The starting design is a nanobody that rests its three CDR loops against a largely helical, acidic face of a DUF6415 family natural product biosynthesis protein from Streptomyces. All structures and binding effects here are computed predictions, with nothing measured.

Target: MRSVLERIKNWEPLDVEEVFDDLDTAIGDQTPPAAVTDTLVDRLRNHLKQLSDIAVADEQYPPTAEMLRLVVRGVPLREECVPADYQQAVGLARRLAFVTSYLVDELIEAHYIKEAE

Starting nanobody: EVQLVESGGGLVQAGGSLRLSCAASGFTFSLVAMGWYRQAPGKQRVVVASISFRGGPIYSNSVKGRFTISRDNAKNTVYLQMNSLKPEDTAVYYCAKSKRLFPSLDAEDYPYWGQGTQVTVSS

Here is the predicted structure of the unmutated complex.
């Protein structure tokens, strides 16, 4: 039961390491390159949607208030069009990544996400 | 039970170097940001360096270019290499654990810290 993400990972296309890599690309110590920024936005949208679905899926362990707030905050972000301007596109990627990262933090605290080995 | 044990402090002449270590246990080390605080006498505790779960560092302006934070996830250990030390660097240095994957310089983001190790830089 506490390993809902591990069961979902076995049946669903969530790749935790890919989520971590994309978060690091968007909000790590380097600005994402122009060549990958639009794709990064799309990937982060998908990650945020998948993680949001995981957060609300378990009837036995309903989402915390903070998880729910992050899920709701993520909806308009996932719907924003990718700006043509590079700096604005990076800004969108970073906003998506921070909400995604905070949701991941909450899911780790609730023991839904474990380190892959 | 989060445990953070600092070592490597001491007395050093200005211009010298020290390397601090922090052994961590009681949590999944590879899934959190780690940091180093310092507190000088009569001053507030401030974050001087922090490092993401993937090793991306940030530094306060006061230590940037002189200090290097690093981590070894296989050893559950975070390090602070301090070069070109100044008397102003004299403080108790604390290892700190965030609940977040990515670092900040906001001390309130680091609710767990160790006992500290004294660094004294003489002129």
């Amino acid at each position: 039961m506490r390993s809902v993400l591990e069961r979902i990972k076995n049946w669903e296309p969530l790749d935790v390491e890919e989520v971590f890599d994309d978060l690091d690309t968007a909000i790590g110590d380097q600005t994402p390159p122009a060549a990958v920024t639009d794709t990064l936005v799309d990937r982060l949208r998908n990650h945020l949607k998948q993680l949001s679905d995981i957060a609300v899926a378990d009837e036995q362990y309903p989402p915390t208030a903070e998880m729910l707030r992050l899920v709701v905050r993520g909806v308009p972000l996932r719907e924003e069009c990718v700006p043509a301007d590079y700096q604005q596109a990076v800004g969108l990627a970073r906003r998506l990544a921070f909400v995604t990262s905070y949701l991941v933090d909450e899911l780790i605290e609730a023991h839904y996400i474990k380190e892959a080995e | 039970e989060v445990q953070l044990v600092e070592s490597g402090g001491g007395l050093v002449q200005a211009g010298g170097s020290l390397r601090l270590s922090c052994a961590a246990s009681g949590f999944t080390f590879s899934l959190v940001a780690m940091g180093w605080y310092r507190q000088a006498p009569g001053k507030q505790r401030v974050v001087v360096a922090s490092i993401s779960f993937r090793g991306g560092p940030i530094y306060s302006n006061s230590v940037k270019g002189r200090f290097t934070i690093s981590r070894d996830n296989a050893k559950n250990t975070v390090y602070l290499q301090m070069n070109s030390l100044k008397p102003e660097d004299t403080a108790v240095y604390y290892c700190a654990k965030s609940k977040r994957l990515f670092p900040s310089l906001d001390a309130e983001d680091y609710p767990y810290w160790g006992q500290g190790t004294q660094v004294t830089v003489s002129s």

Numbering runs sequentially along each chain, without an antibody scheme. In CDR3, F102 lies against target L23, D24, I27 and S101, while R100 pairs with target D105. In CDR2, R54 forms salt bridges to target E17 and D21. Binder L31, F53, R54 and L101 gather around target F20.

What happens with S52M in CDR2 and L101R and P103A in CDR3? Of these, only L101 makes steady contacts, touching target F20 and hydrogen-bonding to D105 through its backbone.

Result: The predicted effect is strongly negative. No reliable binding pose emerges, so contacts cannot tell us which substitution is responsible.

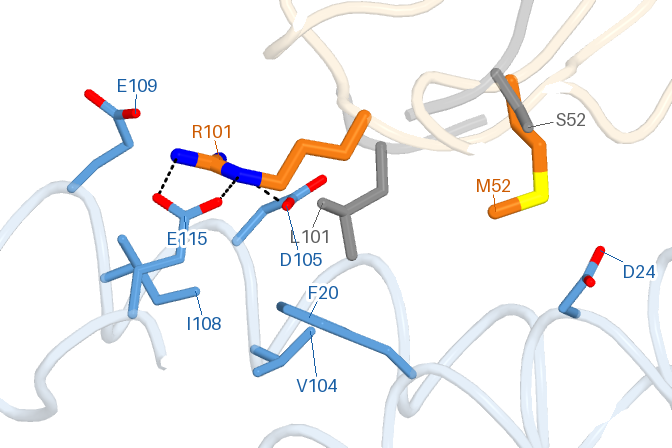
L101R and S52M are shown with target F20, D24 and D105, with old side chains gray, new ones orange and target residues blue. Each close-up shows one of several predicted models, with close polar atoms joined by dashes; the text goes by what most predictions agree on, which may be fewer bonds.

Suppose L101R comes instead with G56V and Y59V in CDR2? G56 only grazes target D29, and Y59 has no steady partner.

Result: The predicted effect is positive, and this variant becomes the parent sequence. In a shifted pose, R101 keeps the backbone bond, forms salt bridges to target D105 and E115, and touches I108. V56 meets target D24, while the backbones of V59 and P57 bond to target D29. Better charge matching and a closer CDR2 probably share the credit.

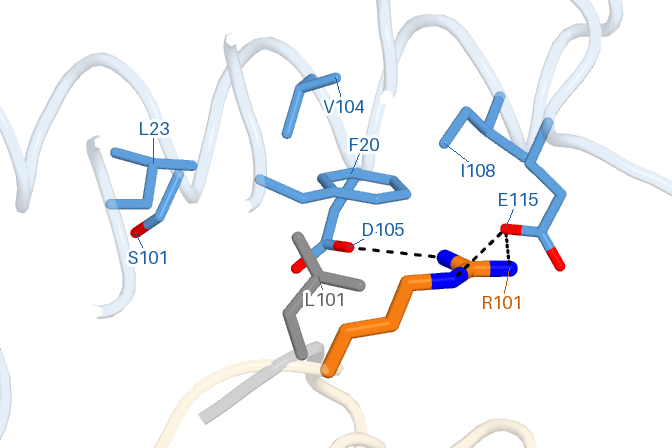
L101R is shown with target D105, I108 and E115.

How do L31R in CDR1 and F102I fare? L31 just reaches target E115, while F102 nestles among target F20, L23, I27 and S101.

Result: They have a large negative predicted effect. The pose moves, I102 trades target L23 for F98, and binder R101 loses its backbone bond. R31 still only brushes target E115. A branched side chain may fill the hydrophobic patch less well than a ring.

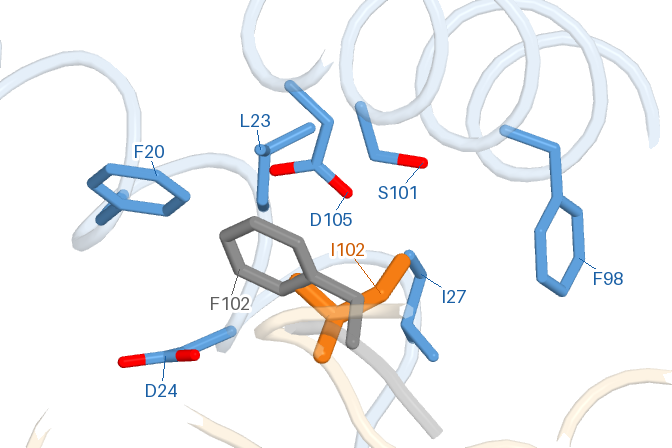
F102I appears among target F20, L23, I27 and F98.

What about L31Y, F53T and R54N? L31 is peripheral, but F53 and R54 both lean on target F20, and R54 pairs with target E17, D21 and D24.

Result: The prediction is sharply negative, with no dependable pose. Losing both a ring and a positive charge from CDR2 is a plausible cause.

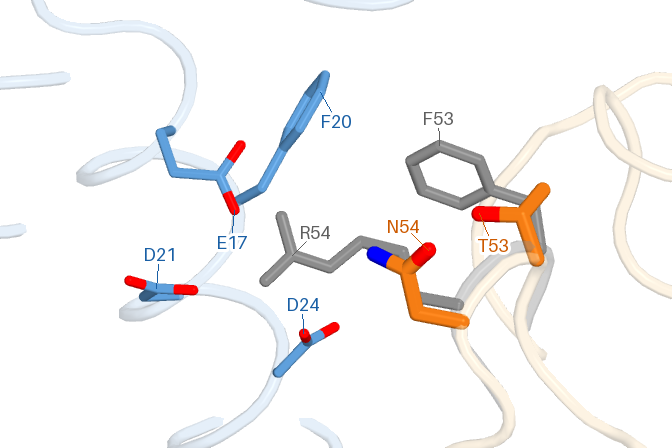
R54N and F53T are overlaid on the parent pose beside target E17, F20, D21 and D24.

Does it matter if we make T28I in CDR1 and P103A? T28 has no lasting contact, and P103 rests on target I27.

Result: The predicted effect is neutral, so the parent sequence stays. I28 finds no partner, and A103 skims target I27 and F98. Binder R100 gains salt bridges to target E66 and E106, yet these bring no evident benefit.

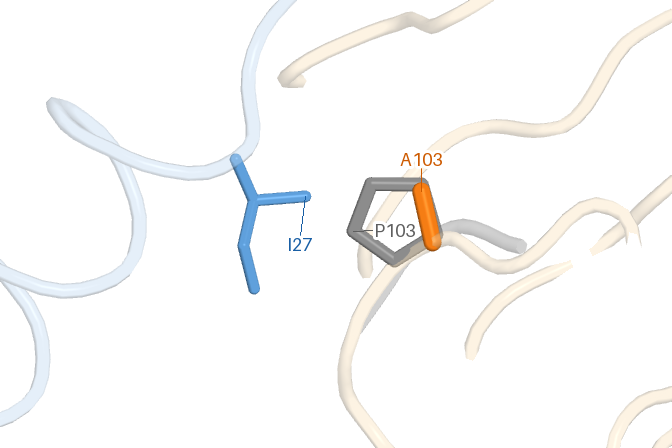
P103A is drawn beside target I27.

What if arginine changes loops, through V56R and R101L? V56 touches target D24, while R101 engages target D105, I108 and E115.

Result: A strongly negative effect is predicted. R56 pairs with target D24 and D29, but L101 makes only glancing contacts, the pose shifts, and binder P57 loses its backbone bond. The new salt bridges apparently cannot replace what is lost.

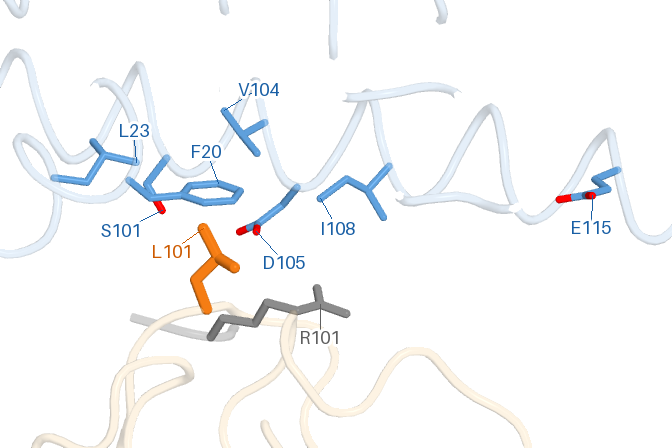
R101L is shown with target F20, D105 and E115.

How would you judge V59N with F102L? The V59 backbone bonds to target D29, and F102 occupies the hydrophobic patch.

Result: The predicted effect is heavily negative. N59 adds a hydrogen bond to target D29, but binder P57 loses its own, and L102 no longer reaches target F20. Either loss could matter.

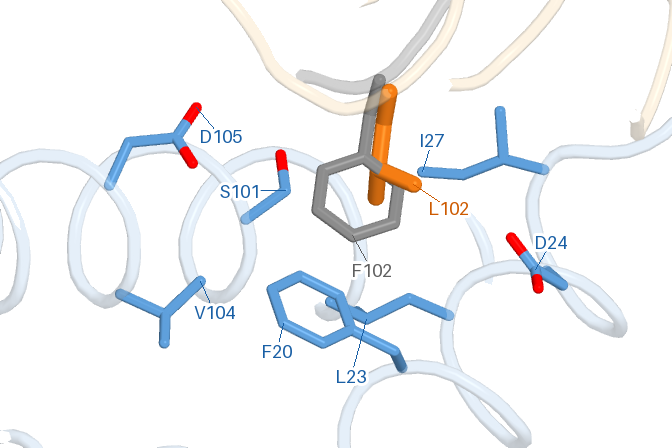
F102L sits among target F20, L23, I27 and S101.

What follows from R100W, P103S and D109Y, all in CDR3? R100 contacts target S101 and Y102, P103 touches target I27, and D109 hydrogen-bonds to target Y102.

Result: The effect is predicted to be very negative, and the variant has no convincing placement. Bulky rings may fit poorly where charged side chains made hydrogen bonds.

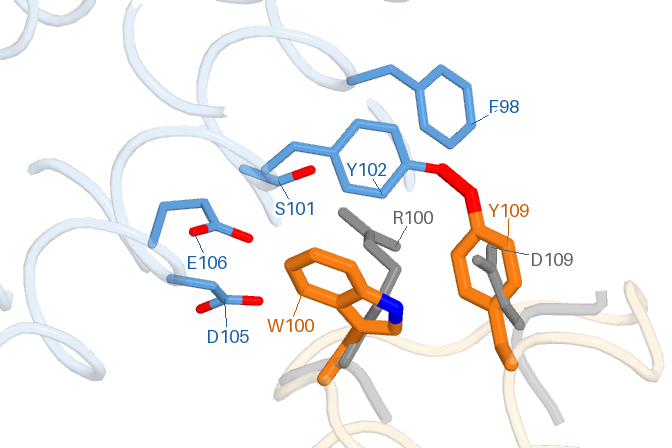
R100W and D109Y appear with target S101, Y102 and E106.

What do S52M and the CDR3 substitution L105F do together? S52 grazes target D24, and L105 has no stable contact.

Result: The prediction is essentially unchanged, and neither is kept. M52 only brushes target I27 and F105 remains unengaged, while gains and losses elsewhere may cancel.

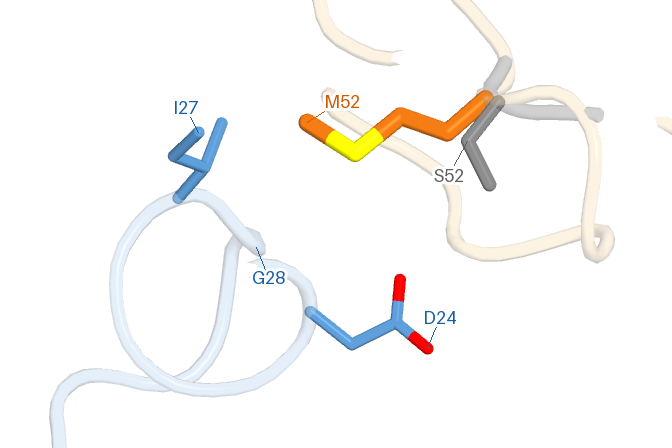
S52M is drawn with target D24, I27 and G28.

And if S52M is paired with P103A? Again, S52 lies lightly on target D24, and P103 against target I27.

Result: This pair has a positive predicted effect and enters the parent sequence. M52 now settles on target I27, A103 grazes target F98, and framework K64 pairs with target D29. Removing proline may make room for methionine, since neither substitution helped in the neutral variants. Every substitution from the first variant is now present, which suggests that they depend on binder V56, V59 or both.

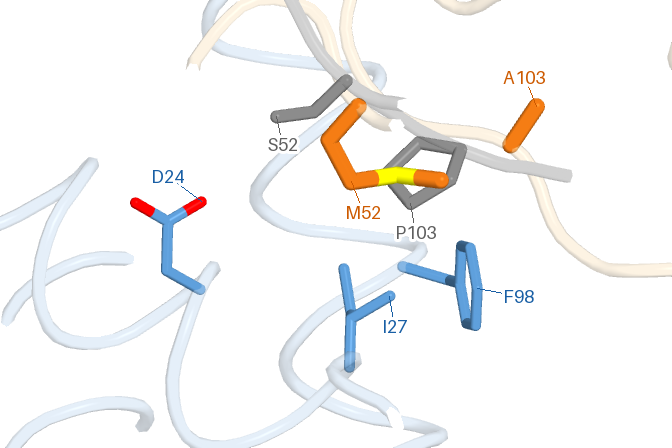
S52M and P103A are shown with target D24, I27 and F98.

Where do L31V, R101N and F102I lead? L31 skims target E115, R101 bridges target D105 and E115, and F102 covers the patch around target L23.

Result: Their predicted effect is strongly negative, leaving no trustworthy pose. Removing the charge and the ring from neighbouring CDR3 positions probably strips away central anchors.

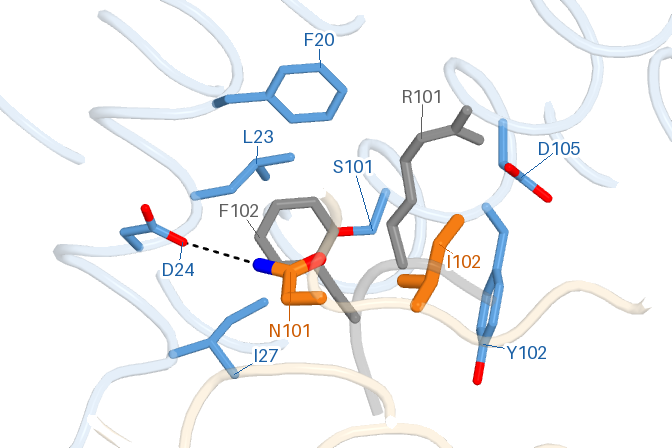
F102I and R101N appear with target F20, L23, I27 and D105.

What would you expect from F102R and D109W? F102 contacts target F20, L23 and I27, among others, whereas D109 now scarcely meets target Y102.

Result: The prediction turns steeply negative, with no settled pose. Burying a charge in a hydrophobic patch is likely costly, though the tryptophan may contribute.

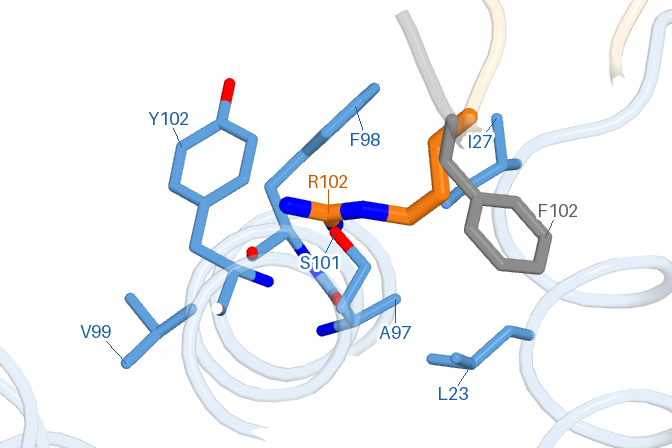
F102R is overlaid on the parent pose near target L23, I27 and F98.

How does the interface respond to R54Y and A103M? R54 touches target F20 and pairs with D21 and D24, while A103 just reaches target F98.

Result: A large negative effect is predicted, and the pose is uncertain. Tyrosine cannot reproduce the salt bridges, which may explain it, but the methionine is not tested alone.

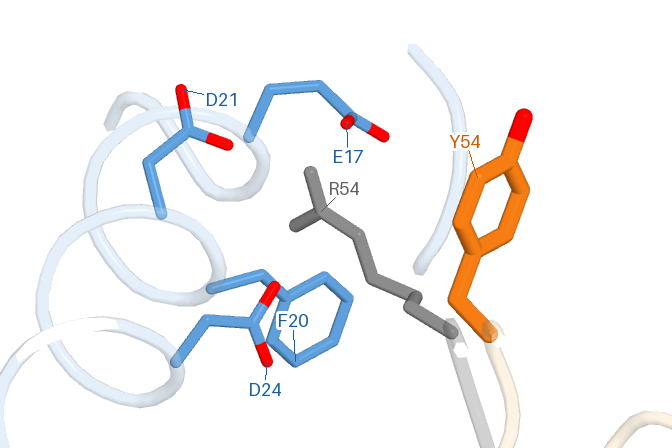
R54Y is overlaid on the parent pose beside target F20, D21 and D24.

What of V56K with R101I? V56 lies on target D24, and R101 contacts target F20, D105, I108 and E115.

Result: The predicted effect is severely negative, without a reliable pose. As with V56R and R101L, a positive charge at binder position 56 seems a poor exchange for one at 101.

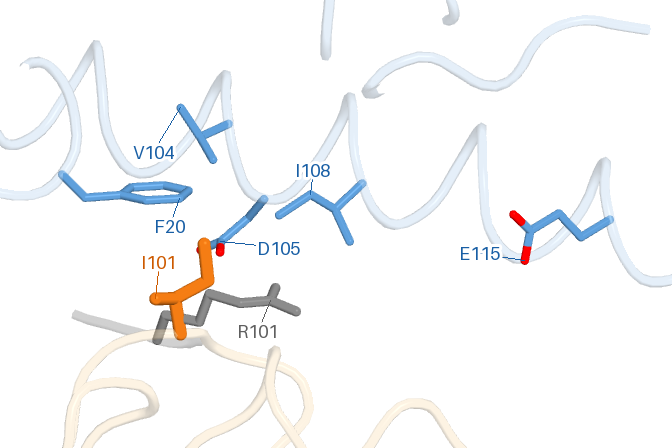
R101I is drawn with target D105, I108 and E115.

What happens with A103Y and L105F? A103 has only a light touch on target F98, and L105 has no steady partner.

Result: The predicted effect is positive, and both join the parent sequence. Each new ring lies against target F98, while binder S104 hydrogen-bonds to target Y102 and binder R100 pairs with target E106. Since F105 found no contact earlier, it may need the remodelled loop around it to form this aromatic cluster.

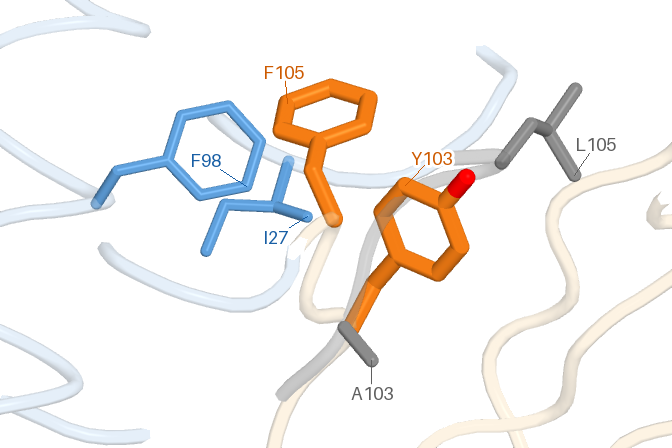
A103Y and L105F are shown with target I27 and F98.

How about L31F with R54G? L31 brushes target E115, while R54 engages target E17, F20, D21 and D24.

Result: The effect is strongly negative in prediction, and no clear pose remains. Every replacement of R54 has fared this way, pointing to its salt bridges, although each came with other substitutions.

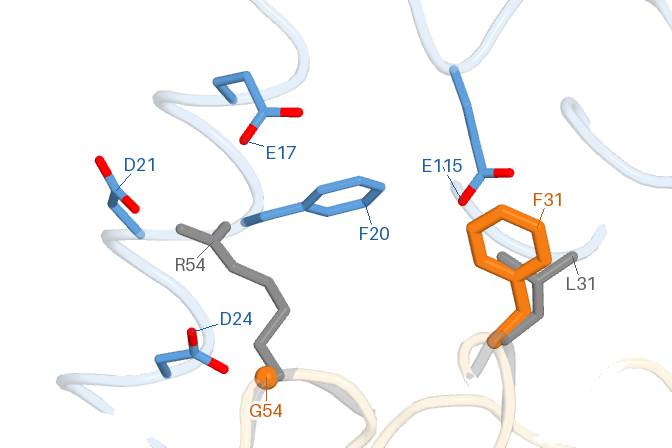
R54G and L31F are overlaid on the parent pose with target E17, D21, D24 and E115.

The best design is therefore the one carrying S52M, G56V, Y59V, L101R, P103Y and L105F. It is predicted to be far better than the start, with a confidently modelled interface.

Final nanobody: EVQLVESGGGLVQAGGSLRLSCAASGFTFSLVAMGWYRQAPGKQRVVVASIMFRGVPIVSNSVKGRFTISRDNAKNTVYLQMNSLKPEDTAVYYCAKSKRRFYSFDAEDYPYWGQGTQVTVSS

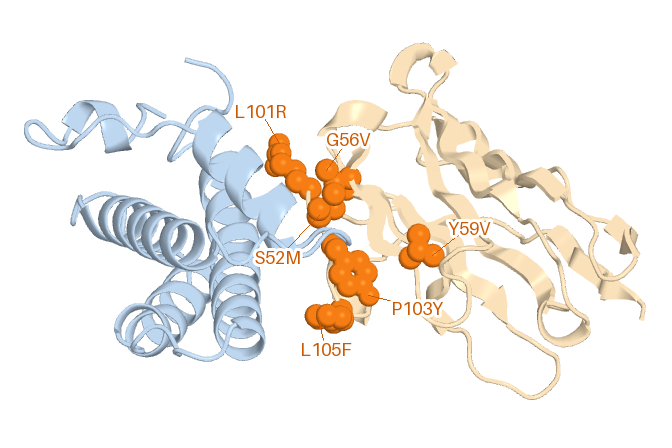
The final complex shows the target in pale blue and the binder in pale orange, with side chains changed from the start as orange spheres.

So what does this target want? The predictions favor arginine at binder position 54, facing target E17, D21 and D24, and at 101, facing target D105 and E115. They favor binder F102 on the hydrophobic patch of target F20, L23 and I27, supported by binder F53 and M52, and aromatic rings at binder 103 and 105 against target F98. Valines at binder 56 and 59 accompany backbone bonding to target D29, while binder R100, S104 and D109 engage target Y102.

The predictions disfavor giving up R54 or R101, even for a positive charge elsewhere, and replacing F102 with an aliphatic or charged side chain. Because substitutions always came in groups, these preferences are inferences, and they are safest applied together.